Tuning a nanobody against a TNase-like protein

The target is a TNase-like domain-containing protein from a Geminicoccaceae bacterium, and the sequence shown may be just one domain of it. The binding site spans strands, loops and helical segments, mixing charged and nonpolar side chains.

Target sequence: MFAGLPVGRPAAGGGRRIVAVGEGLSLIGDDGSTMRLAHVEFVRRKTGGRWLPVDGRLRDWIARRVIGLPAGSGESFDRGGRLLVDPLLASGRSIALELVEAGHAVFRPDLGTAPDPRRMLDAEERARRASLGVWAGGMAGPVDQGMASHLIGYYGLVTGRILHSAEARYYLYVNFGDRWSEDFTLRVPKDDINPLRRAGLDLMLLEGQTVRVRGWVFEENGPMIEIRHRHAVEVLG

Starting nanobody: DVQLQASGGGSVQAGGSLRLSCVASQNLDDFSLLGWYRQVPGSQRERVALINSAGTSYAGSVEGRFTISRDNAKNSIYLQMNNLKPEDSAVYYCRASNINEYWGQGTQVTVSS

Predicted complex (target, then binder):
């Protein structure tokens, strides 16, 4: 006679299984490991310098879908050393895709390597057009580049026409306004220019085009996003 | 000190062609971006065509009619302008940039109906 709740066993075939979803939306494996959901960023707000708690209904929504499933294989880690995973649901769709399609998260292409980034972008656009979840209140934008300062400290989407690109010692800078020290800017580390170009993104050749850009917005002579991934930039025309 | 010398402008009737040239004072491989821009008085300078080691891009209003090219042996970039229209009338400037940005003096293109 056993007295405790059973703990999930490792799956046959060597995969760890998800047994819980933590308060910060981490995934807990049956081996005790803590994992992070790949390919998505959750929209969180600050009050008085502190992040607001994650909505418990979102945690439950995720838990109902992933608990008991294999975590999947992952080779990438976040900065805190957590393995990035994107569990496949019974439907054959990944949880990251389901989150984005439901409007519960924003696609983050630099958080692991998504197998189908276009499908993620399309699902996100459908959620955005339907005003689902995070898109209902405009919490992640998209905002016009002139309003990008409102997103400083957050992950969000910014839209604008590229006016000029300027190569500097360590970065390529891409400017959207005439006042380069105040207006929205993209930067690309010099070592990433050629990899991005090989992936199909040559920001120097996009002057005059309207783009939608996603990323963490930080302050450096105005609001700025650093581009390290091809799918952080969508060309709109 | 980098110098860009633009030439090849002139007057032409609608439907005609012109070829602009821009000679740099040093090897074109020293620059990460080369291009042609144009400006009508009272308006901001606008991109016409860009070229780098990976490819080219064009303003929508000139795509299919204009072609940018380069000749490293002559330190030159060119803009072949075909099927010219009156709205193509402007001063055309060449650009070359690396960590610094350099502009030619401009060459006038006038297209009459």
């Amino acid at each position: 006679m056993f007295a405790g709740l059973p703990v999930g066993r490792p799956a046959a075939g060597g995969g760890r299984r998800i047994v819980a979803v933590g308060e910060g939306l981490s995934l807990i494996g049956d081996d005790g490991s803590t994992m992070r959901l790949a390919h998505v960023e959750f929209v969180r707000r600050k009050t008085g310098g502190r992040w607001l708690p994650v909505d418990g209904r979102l945690r439950d929504w995720i838990a109902r879908r992933v608990i008991g499933l294999p975590a999947g294989s992952g080779e990438s880690f976040d900065r805190g050393g957590r393995l990035l995973v994107d569990p496949l649901l019974a439907s054959g769709r990944s949880i990251a895709l389901e989150l984005v399609e439901a409007g519960h998260a924003v696609f983050r292409p630099d958080l692991g390597t998504a197998p189908d980034p276009r499908r993620m972008l399309d699902a996100e656009e459908r959620a955005r057009r339907a005003s689902l979840g995070v898109w209902a209140g405009g919490m992640a934008g998209p905002v016009d580049q002139g309003m990008a300062s409102h997103l400083i400290g957050y992950y969000g989407l910014v839209t604008g026409r590229i006016l000029h690109s300027a190569e500097a010692r360590y970065y390529l800078y891409v400017n959207f306004g005439d006042r380069w020290s105040e207006d929205f800017t993209l930067r690309v580390p010099k070592d990433d220019i050629n990899p991005l170009r090989r992936a199909g993104l040559d920001l120097m050749l996009l002057e005059g085009q309207t783009v939608r850009v996603r990323g963490w917005v930080f302050e450096e002579n105005g609001p700025m996003i650093e581009i390290r991934h091809r799918h952080a930039v969508e060309v709109l025309g | 000190d980098v110098q860009l010398q633009a030439s090849g402008g002139g007057s032409v009737q609608a439907g005609g062609s012109l070829r602009l040239s821009c000679v740099a004072s040093q090897n074109l491989d020293d620059f990460s971006l080369l291009g042609w821009y144009r400006q009508v008085p009272g308006s901001q300078r606008e991109r016409v065509a860009l070229i780098n080691s990976a490819g080219t891009s064009y303003a929508g209003s000139v795509e299919g009619r204009f072609t940018i090219s380069r000749d490293n042996a002559k330190n030159s970039i060119y803009l072949q302008m075909n099927n010219l229209k009156p709205e193509d009338s402007a001063v055309y400037y060449c650009r070359a940039s690396n960590i610094n940005e350099y502009w030619g003096q401009g060459t006038q293109v006038t297209v009459s109906s």

Every structure and binding effect described here is computed, not measured. Residues are numbered sequentially along each chain, without an antibody numbering scheme. Each round alters the parent sequence, meaning the best nanobody so far, and is judged against it.

Round 1. What does R to Y at position 95 do? In the binder's CDR3, R95 forms a salt bridge with target E207 and a hydrogen bond to the backbone of target S165.

Result: A predicted loss, so the parent sequence stays. The variant cannot be placed confidently on the target, but tyrosine lacks a positive charge, making a lost salt bridge the likely cost.

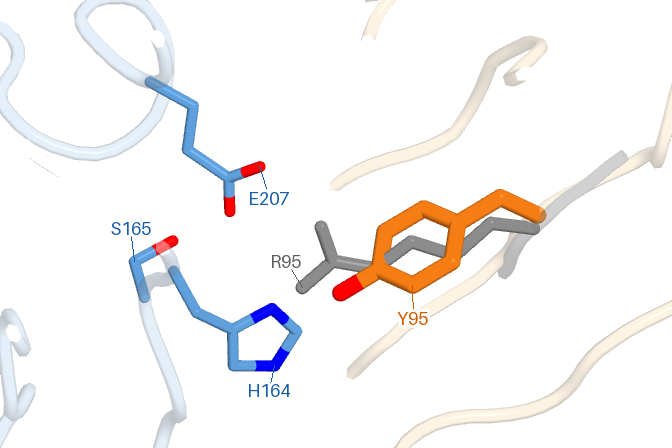
R (gray) to Y (orange) at position 95, overlaid on the parent's pose, with target H164, S165 and E207 in blue. Only one of the repeated predictions is pictured each time, with dashes for its possible hydrogen bonds; the discussion ignores those that don't recur across predictions.

Round 2. What about I to S at position 99, where the CDR3 isoleucine rests against target A168?

Result: Predicted affinity decreases, and the change is dropped. No reliable pose emerges, though small, polar serine plausibly gives up nonpolar contact.

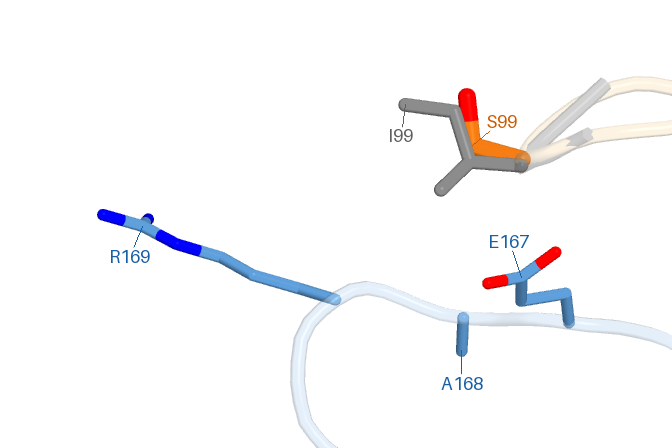
I to S at position 99, overlaid near target E167, A168 and R169.

Round 3. How do L to M at position 33 and G to L at position 55 fare? L33 in CDR1 lies against target M204, while G55 in CDR2 grazes target L205.

Result: The pair is predicted to be harmful and is discarded. Its contacts are uncertain; methionine may fit less snugly, or leucine may strain a turn suited to glycine.

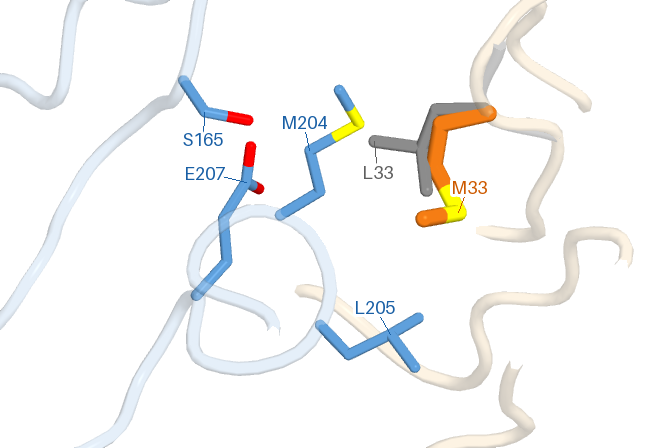
L to M at position 33, overlaid near target M204, L205 and E207.

Round 4. What follows from S to W at position 32 with I to H at position 99? S32 in CDR1 hydrogen-bonds to target E167 and touches target M204, while binder I99 meets target A168.

Result: A predicted loss leaves the parent sequence in place. Two bulky rings may be hard to accommodate, but there is no dependable pose to check.

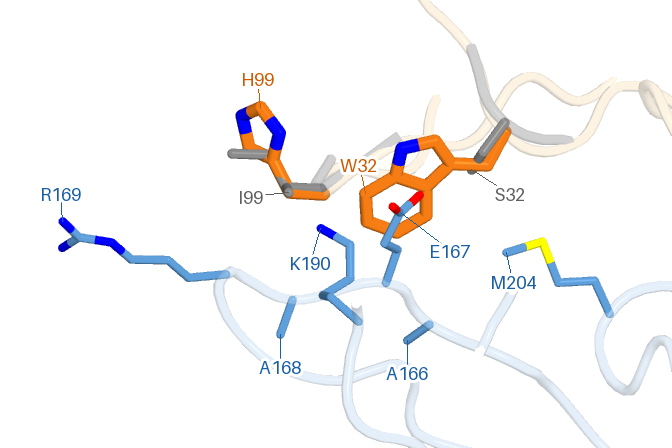
S to W at position 32 and I to H at position 99, overlaid near target E167, A168 and M204.

Round 5. What about A to T at position 54 with R to K at position 95? A54 in CDR2 touches target R197, and binder R95 engages target S165 and E207.

Result: Predicted affinity increases, and both changes enter the parent sequence. T54 adds a hydrogen bond to target D202, a natural partner for a hydroxyl. K95 keeps the E207 salt bridge but gives up the bond to S165.

Elsewhere, binder L33 and L50 settle against target E207, binder R47 shifts its packing from E207 to target Q209, and binder S32 loses its hold on target E167 and M204. The new hydrogen bond and the repacking may explain the gain, but neither change can be credited alone.

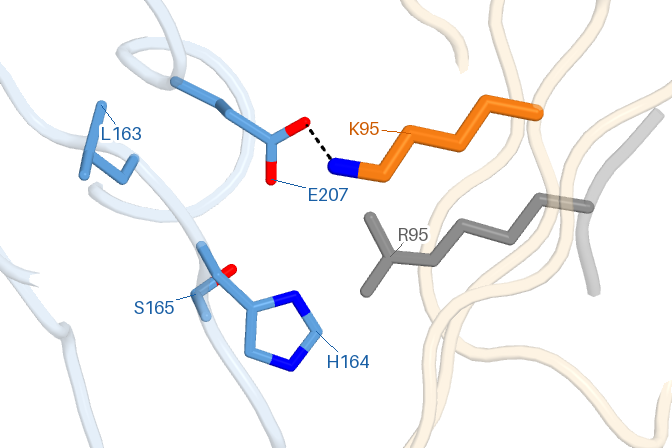
R to K at position 95, with target H164, S165 and E207.

Round 6. What happens with S to M at position 32 and I to N at position 99? Binder S32 now only brushes target E167 and M204, and I99 makes a backbone hydrogen bond to target H164.

Result: A large predicted loss, and neither change stays. The binding geometry is unresolved, although asparagine, like serine earlier, may be too polar for position 99.

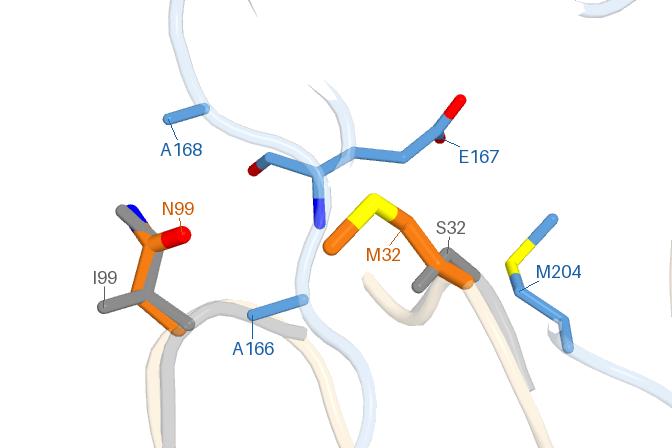
S to M at position 32 and I to N at position 99, overlaid near target E167, A168 and M204.

Round 7. How does CDR3 respond to N to F at position 98 and I to M at position 99? N98 skims target H164, S165 and A166, while I99 has its backbone bond to H164.

Result: Predicted affinity decreases sharply, and the pair is set aside. Phenylalanine might crowd the target strand, though no trustworthy pose confirms this.

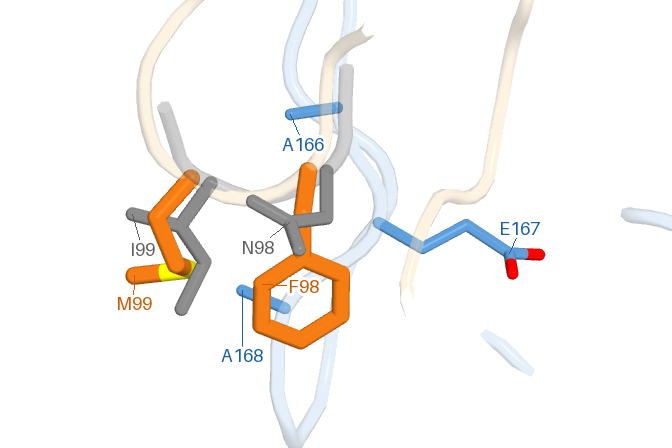
N to F at position 98 and I to M at position 99, with target A166, E167 and A168.

Round 8. What comes of G to S at position 55 with K to G at position 95? Binder G55 lightly touches target L205, and K95 pairs with target E207.

Result: This is predicted to be very harmful and is not kept. The pose is uncertain, but glycine cannot form the salt bridge, which is the likeliest explanation.

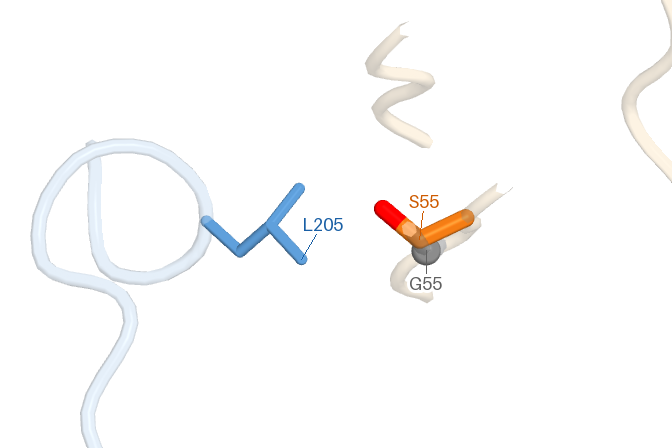
G to S at position 55, overlaid near target L205.

Round 9. What about S to D at position 32 with L to R at position 50? Binder S32 sits at the edge of target E167 and M204, while L50 in CDR2 presses against target L205 and E207.

Result: A large predicted loss with no clear placement, so the parent sequence stands. Aspartate may repel E167, and arginine may disrupt the nonpolar contact with L205.

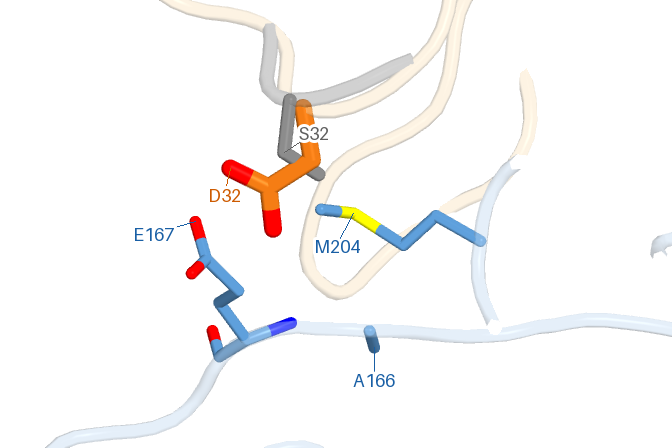
S to D at position 32, overlaid near target A166, E167 and M204.

Round 10. What do I to N at position 51 and K to R at position 95 do together? I51 in CDR2 scarcely reaches target L205, and binder K95 holds the salt bridge to target E207.

Result: Predicted affinity decreases, and both are dropped. No reliable contacts are available to explain it. Arginine made that bridge in the starting design, so suspicion leans toward losing I51, which may support the nanobody's own core.

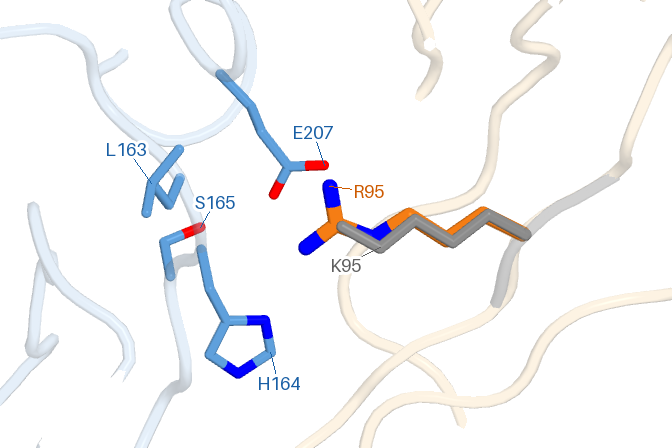
K to R at position 95, overlaid near target H164, S165 and E207.

Round 11. How do L to K at position 50 and I to R at position 99 fare? Binder L50 contacts target L205 and E207, and I99 has a backbone bond to target H164.

Result: The pair is predicted to be very harmful and is discarded. Its pose is unresolved, but both changes put charge where nonpolar side chains seem to fit better.

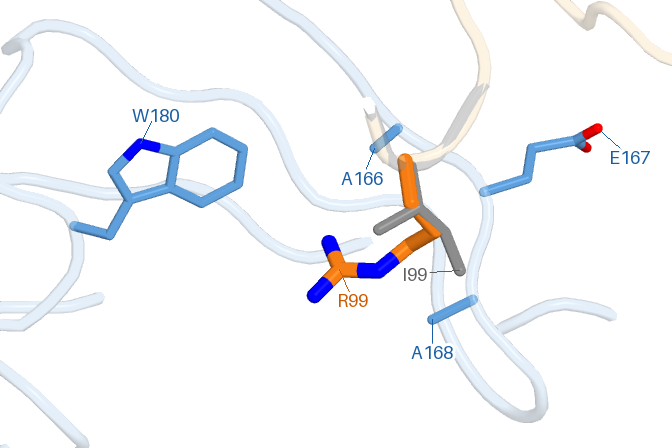
I to R at position 99, overlaid near target E167, A168 and W180.

Round 12. What follows from S to Q at position 32 with N to S at position 52? Binder S32 grazes target E167 and M204. N52 in CDR2 hydrogen-bonds to target D202 and leans on target L205.

Result: A large predicted loss, and the parent sequence is unchanged. There is no convincing pose, though serine may be too short to keep the contacts of N52.

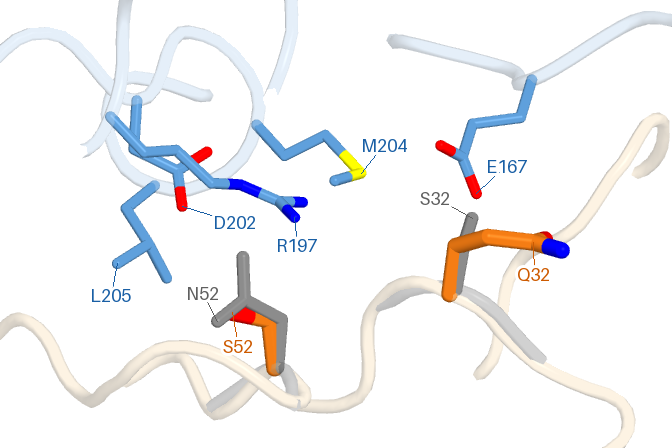
S to Q at position 32 and N to S at position 52, overlaid near target E167, D202, M204 and L205.

Round 13. What happens with I to L at position 99 and E to R at position 101? Both CDR3 residues hydrogen-bond to target H164, I99 through its backbone, and E101 also rests against it.

Result: A predicted gain, and both changes are carried forward. R101 stays against H164 and forms a salt bridge with target D178, while L99 only brushes target H164, A166 and E167. Turning a negative charge positive near D178 probably outweighs the lost hydrogen bonds, although the two changes are not tested separately.

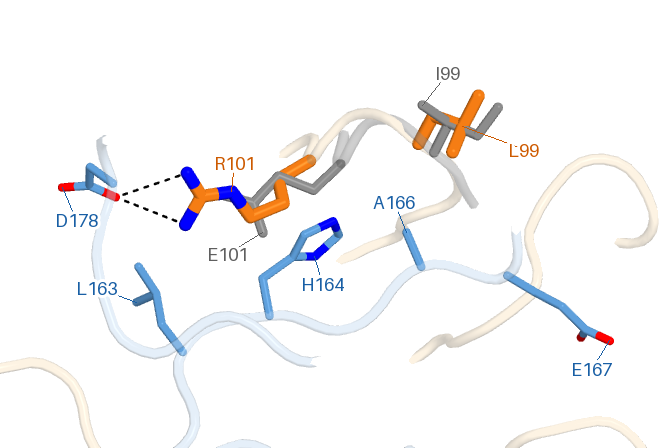
I to L at position 99 and E to R at position 101, with target H164, A166, E167 and D178.

Round 14. What does S to Q at position 32 do alone? In the current parent sequence, S32 lies against target M204.

Result: Predicted affinity increases greatly, giving a new parent sequence. Q32 hydrogen-bonds to the backbone of target E167 and contacts both E167 and M204, while binder N98 gains a backbone hydrogen bond to target H164. Glutamine seems to supply the reach that serine lacks, with a polar tip to finish the contact. This points to serine at position 52 as the trouble in round 12, though that parent sequence also differs at positions 99 and 101.

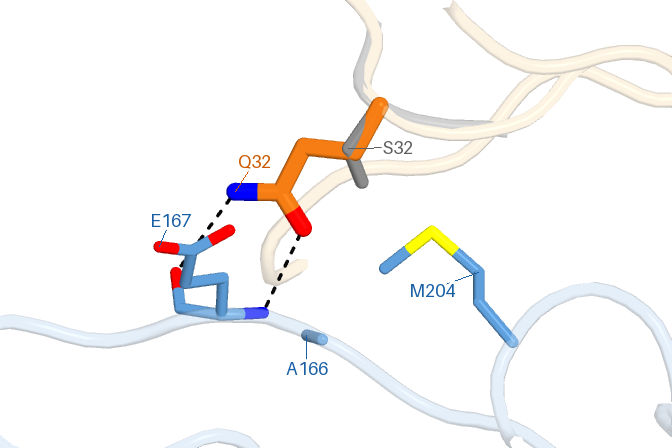
S to Q at position 32, with target A166, E167 and M204.

Round 15. What about L to V at position 50 with R to L at position 101? Binder L50 touches target L205 and E207, while R101 rests on target H164 and pairs with target D178.

Result: A large predicted loss, so neither is kept. V50 retains L205 but loses E207, and L101 retains H164 but loses the salt bridge. Binder R47 also loses a hydrogen bond to target Q209. The shorter side chain and the missing charge may both contribute.

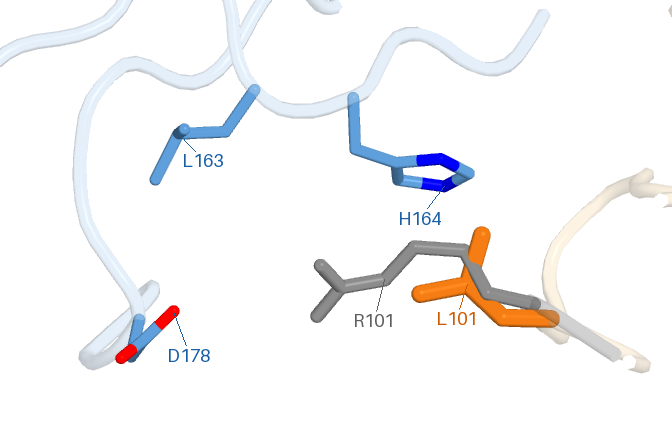
R to L at position 101, with target L163, H164 and D178.

The best design comes from round 14. It carries Q32, T54, K95, L99 and R101, with a confidently modelled interface and a large predicted gain over the start.

Final nanobody: DVQLQASGGGSVQAGGSLRLSCVASQNLDDFQLLGWYRQVPGSQRERVALINSTGTSYAGSVEGRFTISRDNAKNSIYLQMNNLKPEDSAVYYCKASNLNRYWGQGTQVTVSS

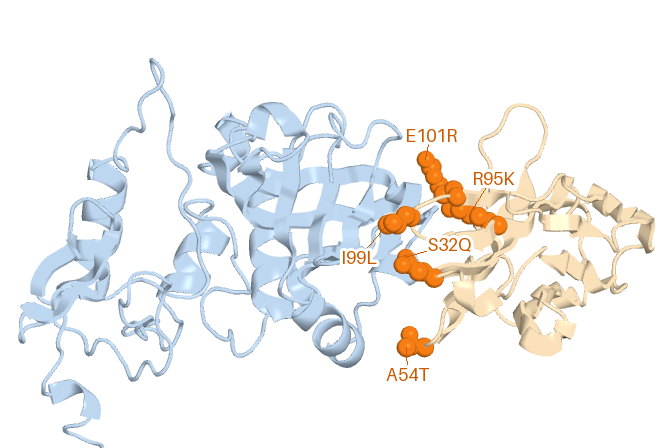
The final complex, with the target pale blue, the binder pale orange and the changed side chains as orange spheres.

The predictions favor a binder that meets this target's acidic residues with positive charges and hydrogen-bond donors: K95 for target E207, R101 for target D178, and N52 and T54 for target D202. They also favor leucines at binder positions 33 and 50 against target M204 and L205, a branched nonpolar residue at 99 beside target A168, and glutamine at 32 reaching the backbone of target E167. Binder S57 bonds to the backbone of target L205, and the framework adds hydrogen bonds from Y37 and R47 to target E207, from R47 to target Q209, and from Q44 and R45 to target R161.

The predictions disfavor removing the charge at binder position 95 or placing a small polar residue at 99. With less certainty, because the evidence comes from paired changes, they also argue against charging or shortening position 50, shortening 52, and removing the positive charge at 101.